# Fitting a small binder to a mixed surface on an imine deaminase

How does a small protein hold on to a surface where charged and nonpolar groups sit side by side? It has to cover the exposed hydrocarbon without stranding a charge, because a polar group stripped of water needs a new partner. That was the problem posed by our site on a bacterial reactive intermediate/imine deaminase, a patch of helices and loops facing an 81-residue minibinder.

The target sequence: MIQPEGVARLPVFSSAVRSGDFIFLSGQLGALPGVNPPQLVEGGIEAETRQTFANISAVLEAAGATLADIVKCTVYLVDIDDYAAMNAVYIEYFPDDPPARAAVAGSGLALGARVEIDCIAAAP

The starting binder: SKAEEAFRRLIEEVRKAGLDVGLFKAAAEVALHQFKRGRKLPIKLLAYTAKELRELSENAAKAFEEFAKEIGVDYESLFNH

Computed backbone of the complex, before any changes:
Amino acid sequence: MIQPEGVARLPVFSSAVRSGDFIFLSGQLGALPGVNPPQLVEGGIEAETRQTFANISAVLEAAGATLADIVKCTVYLVDIDDYAAMNAVYIEYFPDDPPARAAVAGSGLALGARVEIDCIAAAP
Amino acid sequence: SKAEEAFRRLIEEVRKAGLDVGLFKAAAEVALHQFKRGRKLPIKLLAYTAKELRELSENAAKAFEEFAKEIGVDYESLFNH
Repeated sequence: MIQPEGVARLPVFSSAVRSGDFIFLSGQLGALPGVNPPQLVEGGIEAETRQTFANISAVLEAAGATLADIVKCTVYLVDIDDYAAMNAVYIEYFPDDPPARAAVAGSGLALGARVEIDCIAAAP
Repeated sequence: SKAEEAFRRLIEEVRKAGLDVGLFKAAAEVALHQFKRGRKLPIKLLAYTAKELRELSENAAKAFEEFAKEIGVDYESLFNH
């Protein structure tokens, strides 16, 4: 089990699990680190996307990895109209060959979030 | 290296300012990783970071300016993005 400092841990799942050569991350939201009860960053889809990557980076750091080790992401949106704005921020974190990706819009996310991203990283 | 030292000083100033360390660390870490490998720098991400820190903390902004210098980025140009 991997538990980064400042990232909330829920008893029903881990923030990340290493299995073989891969690290599987739980989905991350744009939640402010260290805040209880959990609270989203303000600023809409762009701010939430940036905070989500900050939180993903923190989980990876606890596992000895970085954003550069990510090989797959899945993006969950509530409103498909946020896709372009989410994507504009997303690509800033992958300046080279970006990971494989799926993106989908559903009916809702925890905390009323606009975006959730889960990722798989190669273990260093 | 001077870039790694500047990175650590940036993180310390962000922390001292009571700012979101994870947010600014993630951005600077992408840039440092690219710099160490001689690859394309994430200019838009750096521009966002520069603008935010200038609004939030003079000391963190100065530390970021030094970090940008050490990775070969023209700090003033970041405000044109």

None of these binders was made or assayed, so every structure and outcome here was computed. Each variant was built on the running best and compared with it, and mutations always refer to the binder.

## 1. Q34Y/P42E

We began with Q34Y/P42E. The binder's Q34, in helix 2, and P42, in a loop, both rested against target P95, and Q34 also hydrogen-bonded to target D96. The variant was predicted to associate far less readily than the running best, so the starting design stayed.

No reliable pose emerged. Tyrosine may have been too bulky, or glutamate unwelcome beside a proline ring and an aspartate, but the two effects could not be separated.

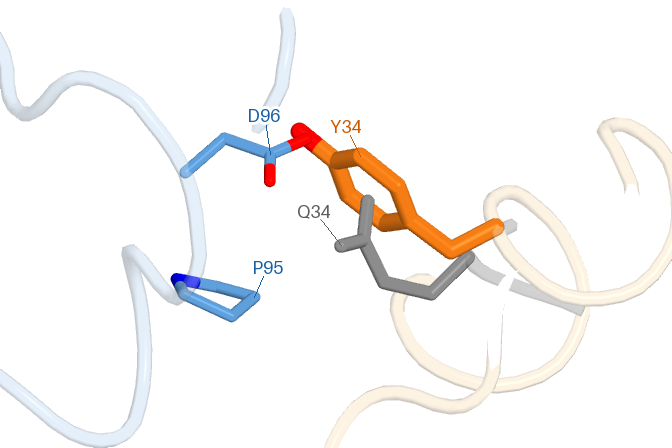
Q34Y laid onto the earlier design's pose near target P95 and D96, with the old side chain gray, the new one orange and target residues blue. Here and below, any dashes link polar atoms that lie close in one sampled model; the text goes by what most predictions agree on, which may be fewer bonds.

## 2. K25F/Y48R

The binder's K25, in helix 2, formed a salt bridge with target E61, while Y48, in helix 3, lay against target R50. With K25F/Y48R in place, predicted binding was much weaker, and the pair was dropped.

F25 touched target S57, E61 and T66, and binder E29 reached T66. However, the salt bridge was gone, and R48 put a positive charge next to R50. Both electrostatic changes plausibly hurt.

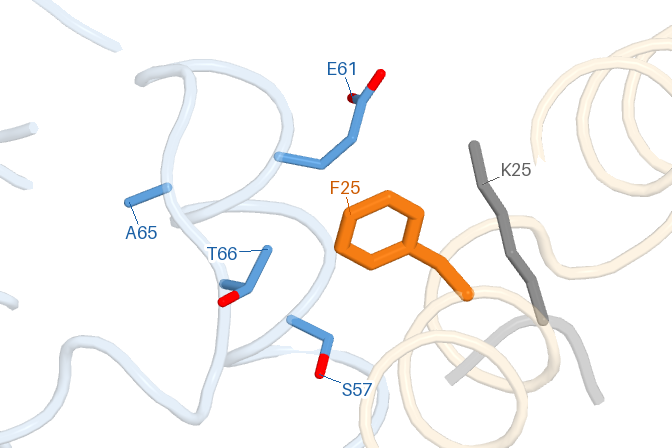
K25F with target S57, E61, A65 and T66.

## 3. D20K

D20K reversed the charge of a binder loop residue that touched target P33 and hydrogen-bonded to Q51. Modelled affinity was essentially unchanged, and the running best kept its aspartate.

K20 found no lasting partner. Since the old contacts vanished at no evident cost, they probably contributed little.

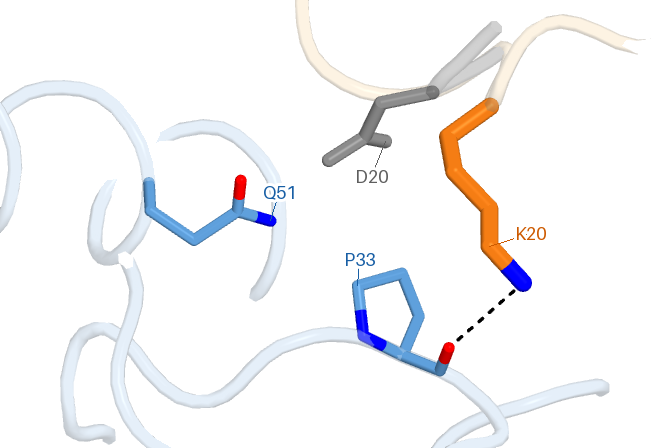
D20K with target P33 and Q51.

## 4. V30I/Y48E

V30I/Y48E altered the helix 2 valine that sat on target P95 and the tyrosine that covered target R50. Per the model, binding moved sharply downward, and neither mutation was kept.

I30 reached target L67 and Y93 as well as P95, and binder E29 met T66, but E48 only grazed R50. An opposite charge did not guarantee a salt bridge. Tyrosine's broad ring may have suited that arginine better than either charge, although neither replacement was tried alone.

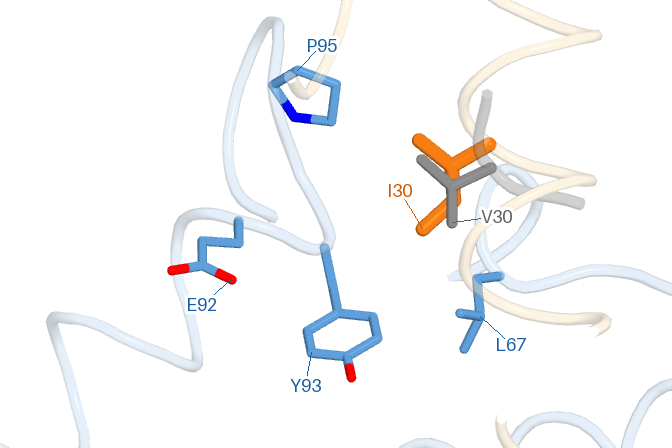
V30I with target L67, E92, Y93 and P95.

## 5. K44I

The binder's K44, in helix 3, leaned against target E92. Engineered into the running best, K44I was predicted to loosen binding greatly, so lysine stayed.

The model could not place this variant with confidence. Although K44 had shown no salt bridge, a flexible, positive side chain probably suited the acidic neighbor far better than a branched hydrocarbon did.

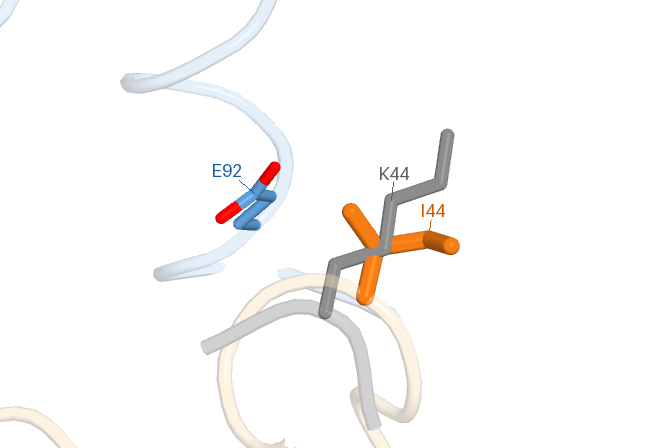
K44I with target E92.

## 6. L23R/V30T

L23R/V30T changed two nonpolar residues of helix 2: L23, nestled against target R50 and A54, and V30, on target P95. The computed effect was to weaken binding severely, and the variant was set aside.

R23 hydrogen-bonded to target Q51 and still touched A54, but left R50. T30 met target Y93 and P95. Elsewhere, binder E29 touched T66 and R37 paired with D97, while K25's salt bridge to E61 lapsed into simple contact. The new polar interactions apparently could not repay the loss of nonpolar packing and that bridge.

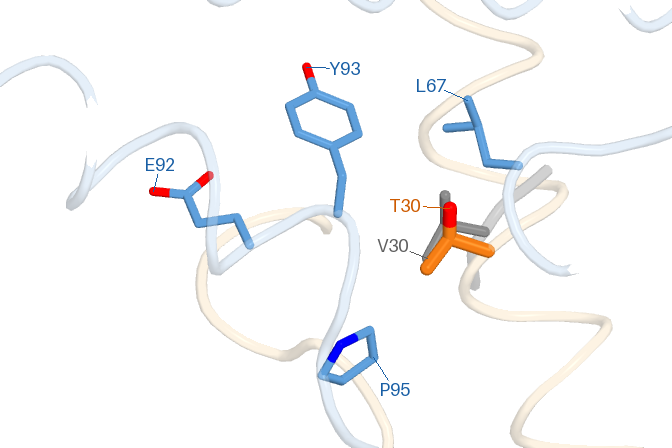
V30T with target L67, E92, Y93 and P95.

## 7. A26S/V30A

Next came A26S/V30A, again in helix 2. A26 had only brushed target F53, A54 and S57, while V30 rested on P95. The variant was expected to associate much less readily, leaving the running best unchanged.

There was no trustworthy pose to inspect. Serine might have brought an unpartnered hydroxyl into the interface, and alanine might have left a gap over P95.

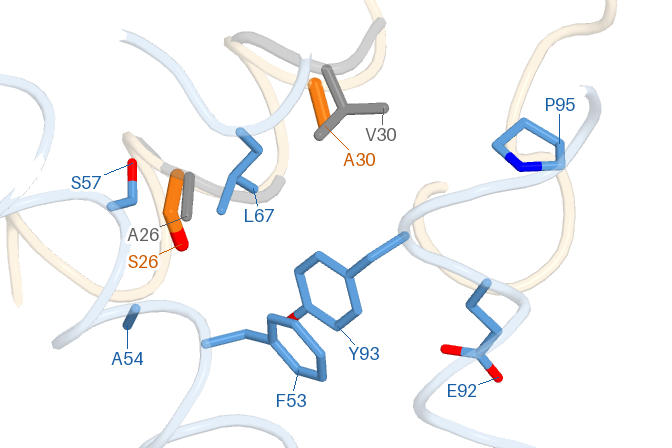
A26S and V30A with target F53, A54, S57, L67, E92, Y93 and P95.

## 8. G22P

The binder's G22, early in helix 2, made only glancing contact with target A54. With G22P in place, modelled binding was stronger, and this became the running best.

P22 settled against target P33 and A54, although binder P42 lost touch with P95. The ring likely supplied nonpolar surface that glycine lacked. Proline also restricts the backbone and is often tolerated at the start of a helix, where its missing amide hydrogen matters little.

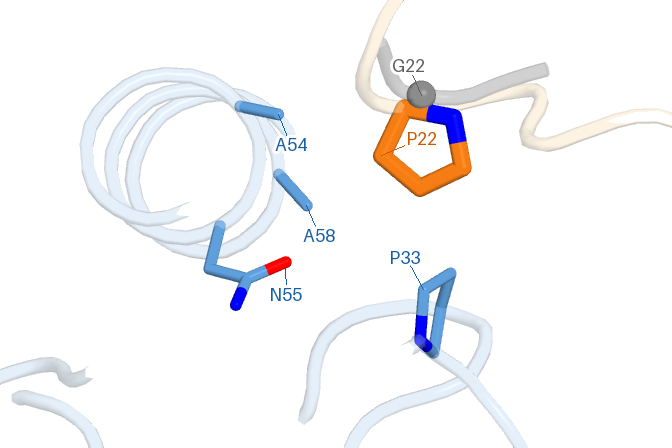
G22P with target P33, A54, N55 and A58.

## 9. V30I

V30I now appeared alone, enlarging the valine on target P95 by one carbon. Predicted affinity was reduced, so valine remained.

Isoleucine again touched target L67, Y93 and P95. More contact did not mean a better fit, perhaps because the extra bulk crowded a space that valine already filled. The milder loss than in variant 4 hinted that Y48E had done harm there too, though the backgrounds differed.

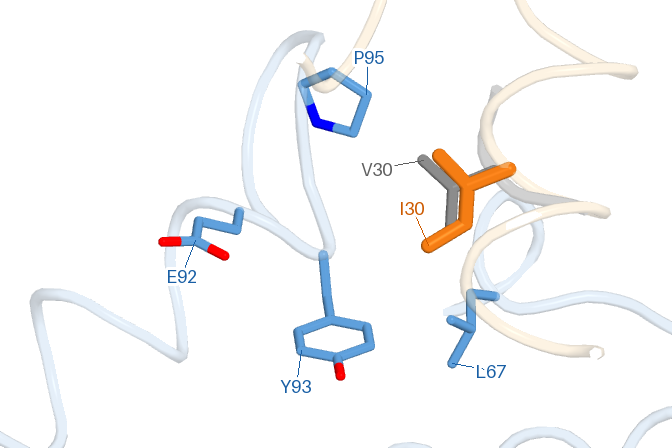
V30I with target L67, E92, Y93 and P95.

## 10. K44Y/L45E

K44Y/L45E replaced neighbors in helix 3. Both had touched target E92, and L45 also lay against Y93. In the model, binding fell steeply, and the pair was discarded.

No dependable pose was found. Removing a positive charge and adding a negative one beside E92 would plausibly be unfavorable, as would taking leucine away from Y93's ring.

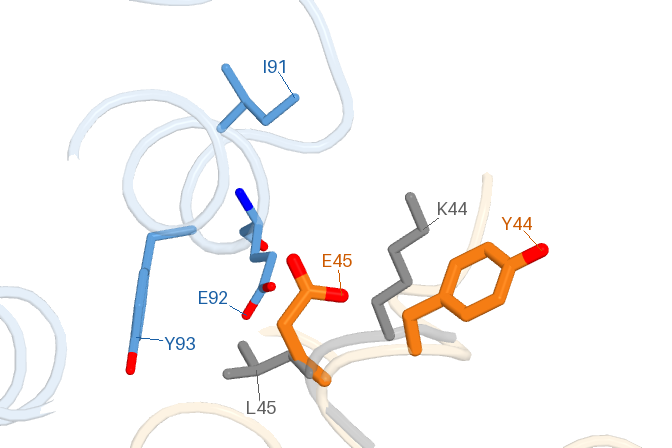
K44Y and L45E laid onto the earlier design's pose near target I91, E92 and Y93.

## 11. D20N/H33I

D20N/H33I changed the loop aspartate beside target P33 and Q51, and the helix 2 histidine that touched target A68. Together, the mutations were predicted to tighten binding, and both joined P22 in the running best.

N20 kept the contact with P33 and the hydrogen bond to Q51. I33 covered target T66 as well as A68, and binder E29 traded a hydrogen bond to S57 for contact with T66. Isoleucine may have suited those small, methyl-bearing residues, but neither mutation could claim the gain alone.

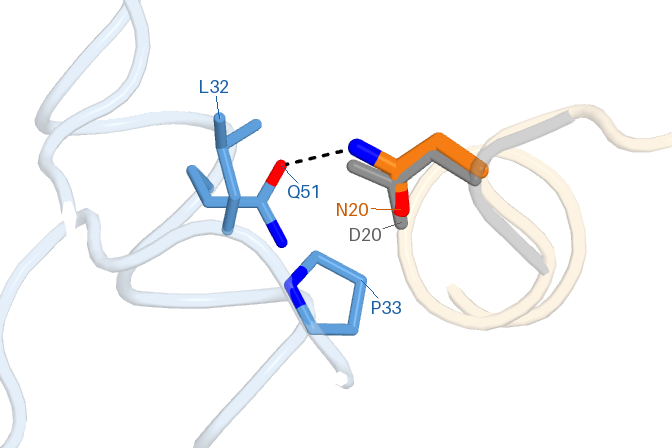
D20N with target L32, P33 and Q51.

## 12. I33E/R39E

The binder's I33 now covered target T66 and A68, and its loop residue R39 formed a salt bridge with target D96. What I33E/R39E did to computed binding was weaken it, so neither was retained.

E33 held no stable contact, and E39 sat near the like-charged D96. Binder E29 regained its hydrogen bond to S57, apparently too little to offset lost packing and an attraction turned into repulsion.

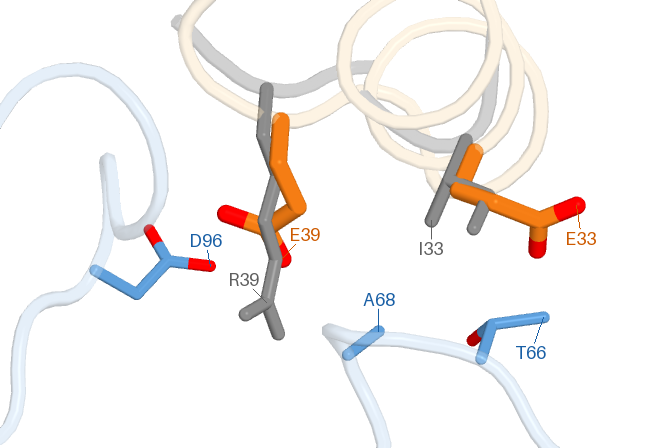
I33E and R39E with target T66, A68 and D96.

## 13. K25F/V30A

K25F/V30A combined two mutations seen with other partners. K25 was paired with target E61, and V30 by now touched both target Y93 and P95. The variant was predicted to associate far less readily, and the running best stood.

F25 merely rested against E61, A30 kept only Y93, and binder I33 slipped off T66. Binder K44 gained a backbone hydrogen bond to E92, but the missing salt bridge and thinner packing probably outweighed it.

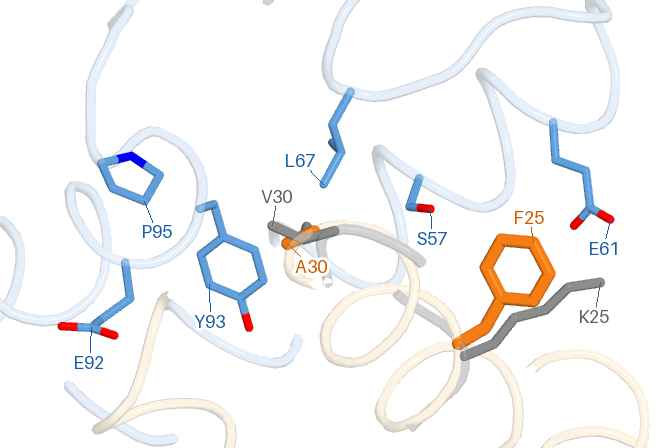
K25F and V30A with target S57, E61, L67, E92, Y93 and P95.

## 14. E52K/H81Q

E52K/H81Q changed a helix 3 residue and the binder's C-terminal residue, neither in sustained contact with the target. With both in place, predicted binding was stronger, and they were carried forward.

K52 and Q81 made no steady contact either, so the interface did not explain the gain. A more positive binder might have suited this rather acidic site, but that remained conjecture.

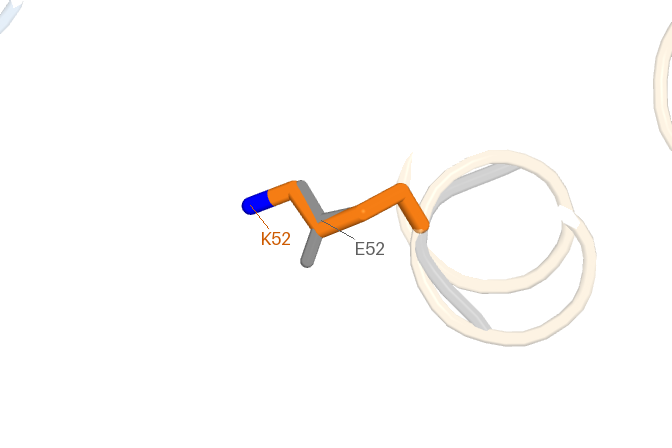
E52K, with no target residue close enough to be drawn.

## 15. L23Y/L41P

The binder's L23 lay against target R50 and A54, whereas L41, in a loop, had no regular target partner. Modelled affinity after L23Y/L41P was reduced, and both leucines stayed.

Y23 kept R50 but lost A54, binder V30 lost target Y93, and P41 remained out of contact. Like arginine earlier, tyrosine reached only part of leucine's footprint, suggesting a poorer fit. Proline may also have altered the loop.

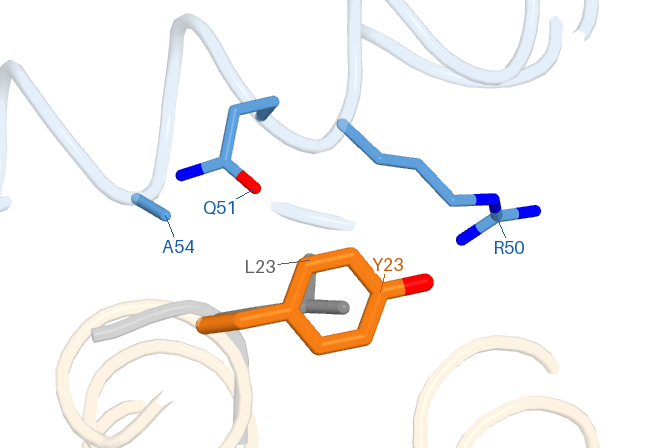
L23Y with target R50, Q51 and A54.

## 16. K40W/L45F

K40W/L45F introduced aromatic rings at binder K40, a loop residue that skimmed target P95, and L45, which sat against target E92 and Y93. Per the model, binding moved far downward, and the variant was not adopted.

The pose was too uncertain to read. Either ring could have been too large for its surroundings, and the binder also lost a positive charge near an acidic stretch of the target.

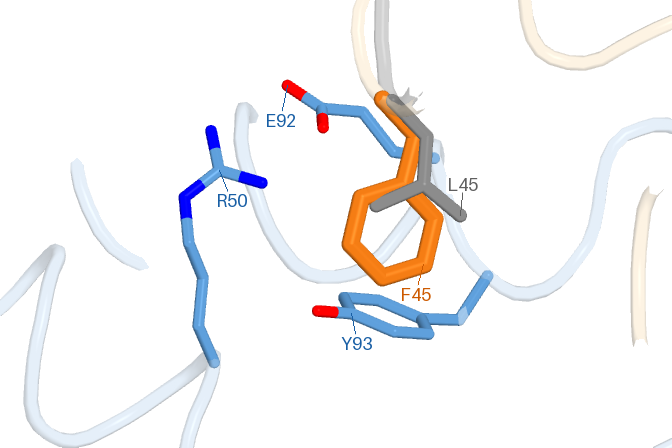
L45F laid onto the earlier design's pose near target R50, E92 and Y93.

## What this target asked of a binder

The best design overall was variant 14, carrying D20N/G22P/H33I/E52K/H81Q. It had a confidently modelled interface and was predicted to bind far better than the start.

Its sequence: SKAEEAFRRLIEEVRKAGLNVPLFKAAAEVALIQFKRGRKLPIKLLAYTAKKLRELSENAAKAFEEFAKEIGVDYESLFNQ

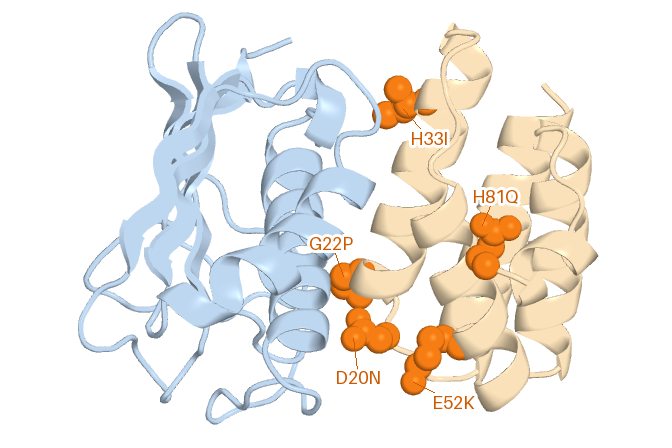
The whole final complex, with the target pale blue, the binder pale orange and side chains that differ from the start as orange spheres.

The predictions favored compact nonpolar side chains along binder helix 2: P22 against target P33 and A54, L23 against R50 and A54, V30 against Y93 and P95, and I33 against T66 and A68. On helix 3, they favored keeping L45 against target E92 and Y93, and the ring of Y48 against R50. Binder Q34 and P42 also covered target P95 in the final model, with Q34 hydrogen-bonding to D96.

Facing the target's acids, the predictions favored positive side chains: K25 paired with E61, R39 paired with D96 and D97, and K44 beside E92. Binder position 20 appeared more forgiving.

They argued against like charges across the interface, against stripping out those positive residues, and against making the nonpolar positions polar or bulkier. Only the effects of G22P, D20K, V30I and K44I were isolated, so the other preferences rested on paired mutations. Throughout, the model seemed to reward a matching shape and charge more than simply touching more of the target.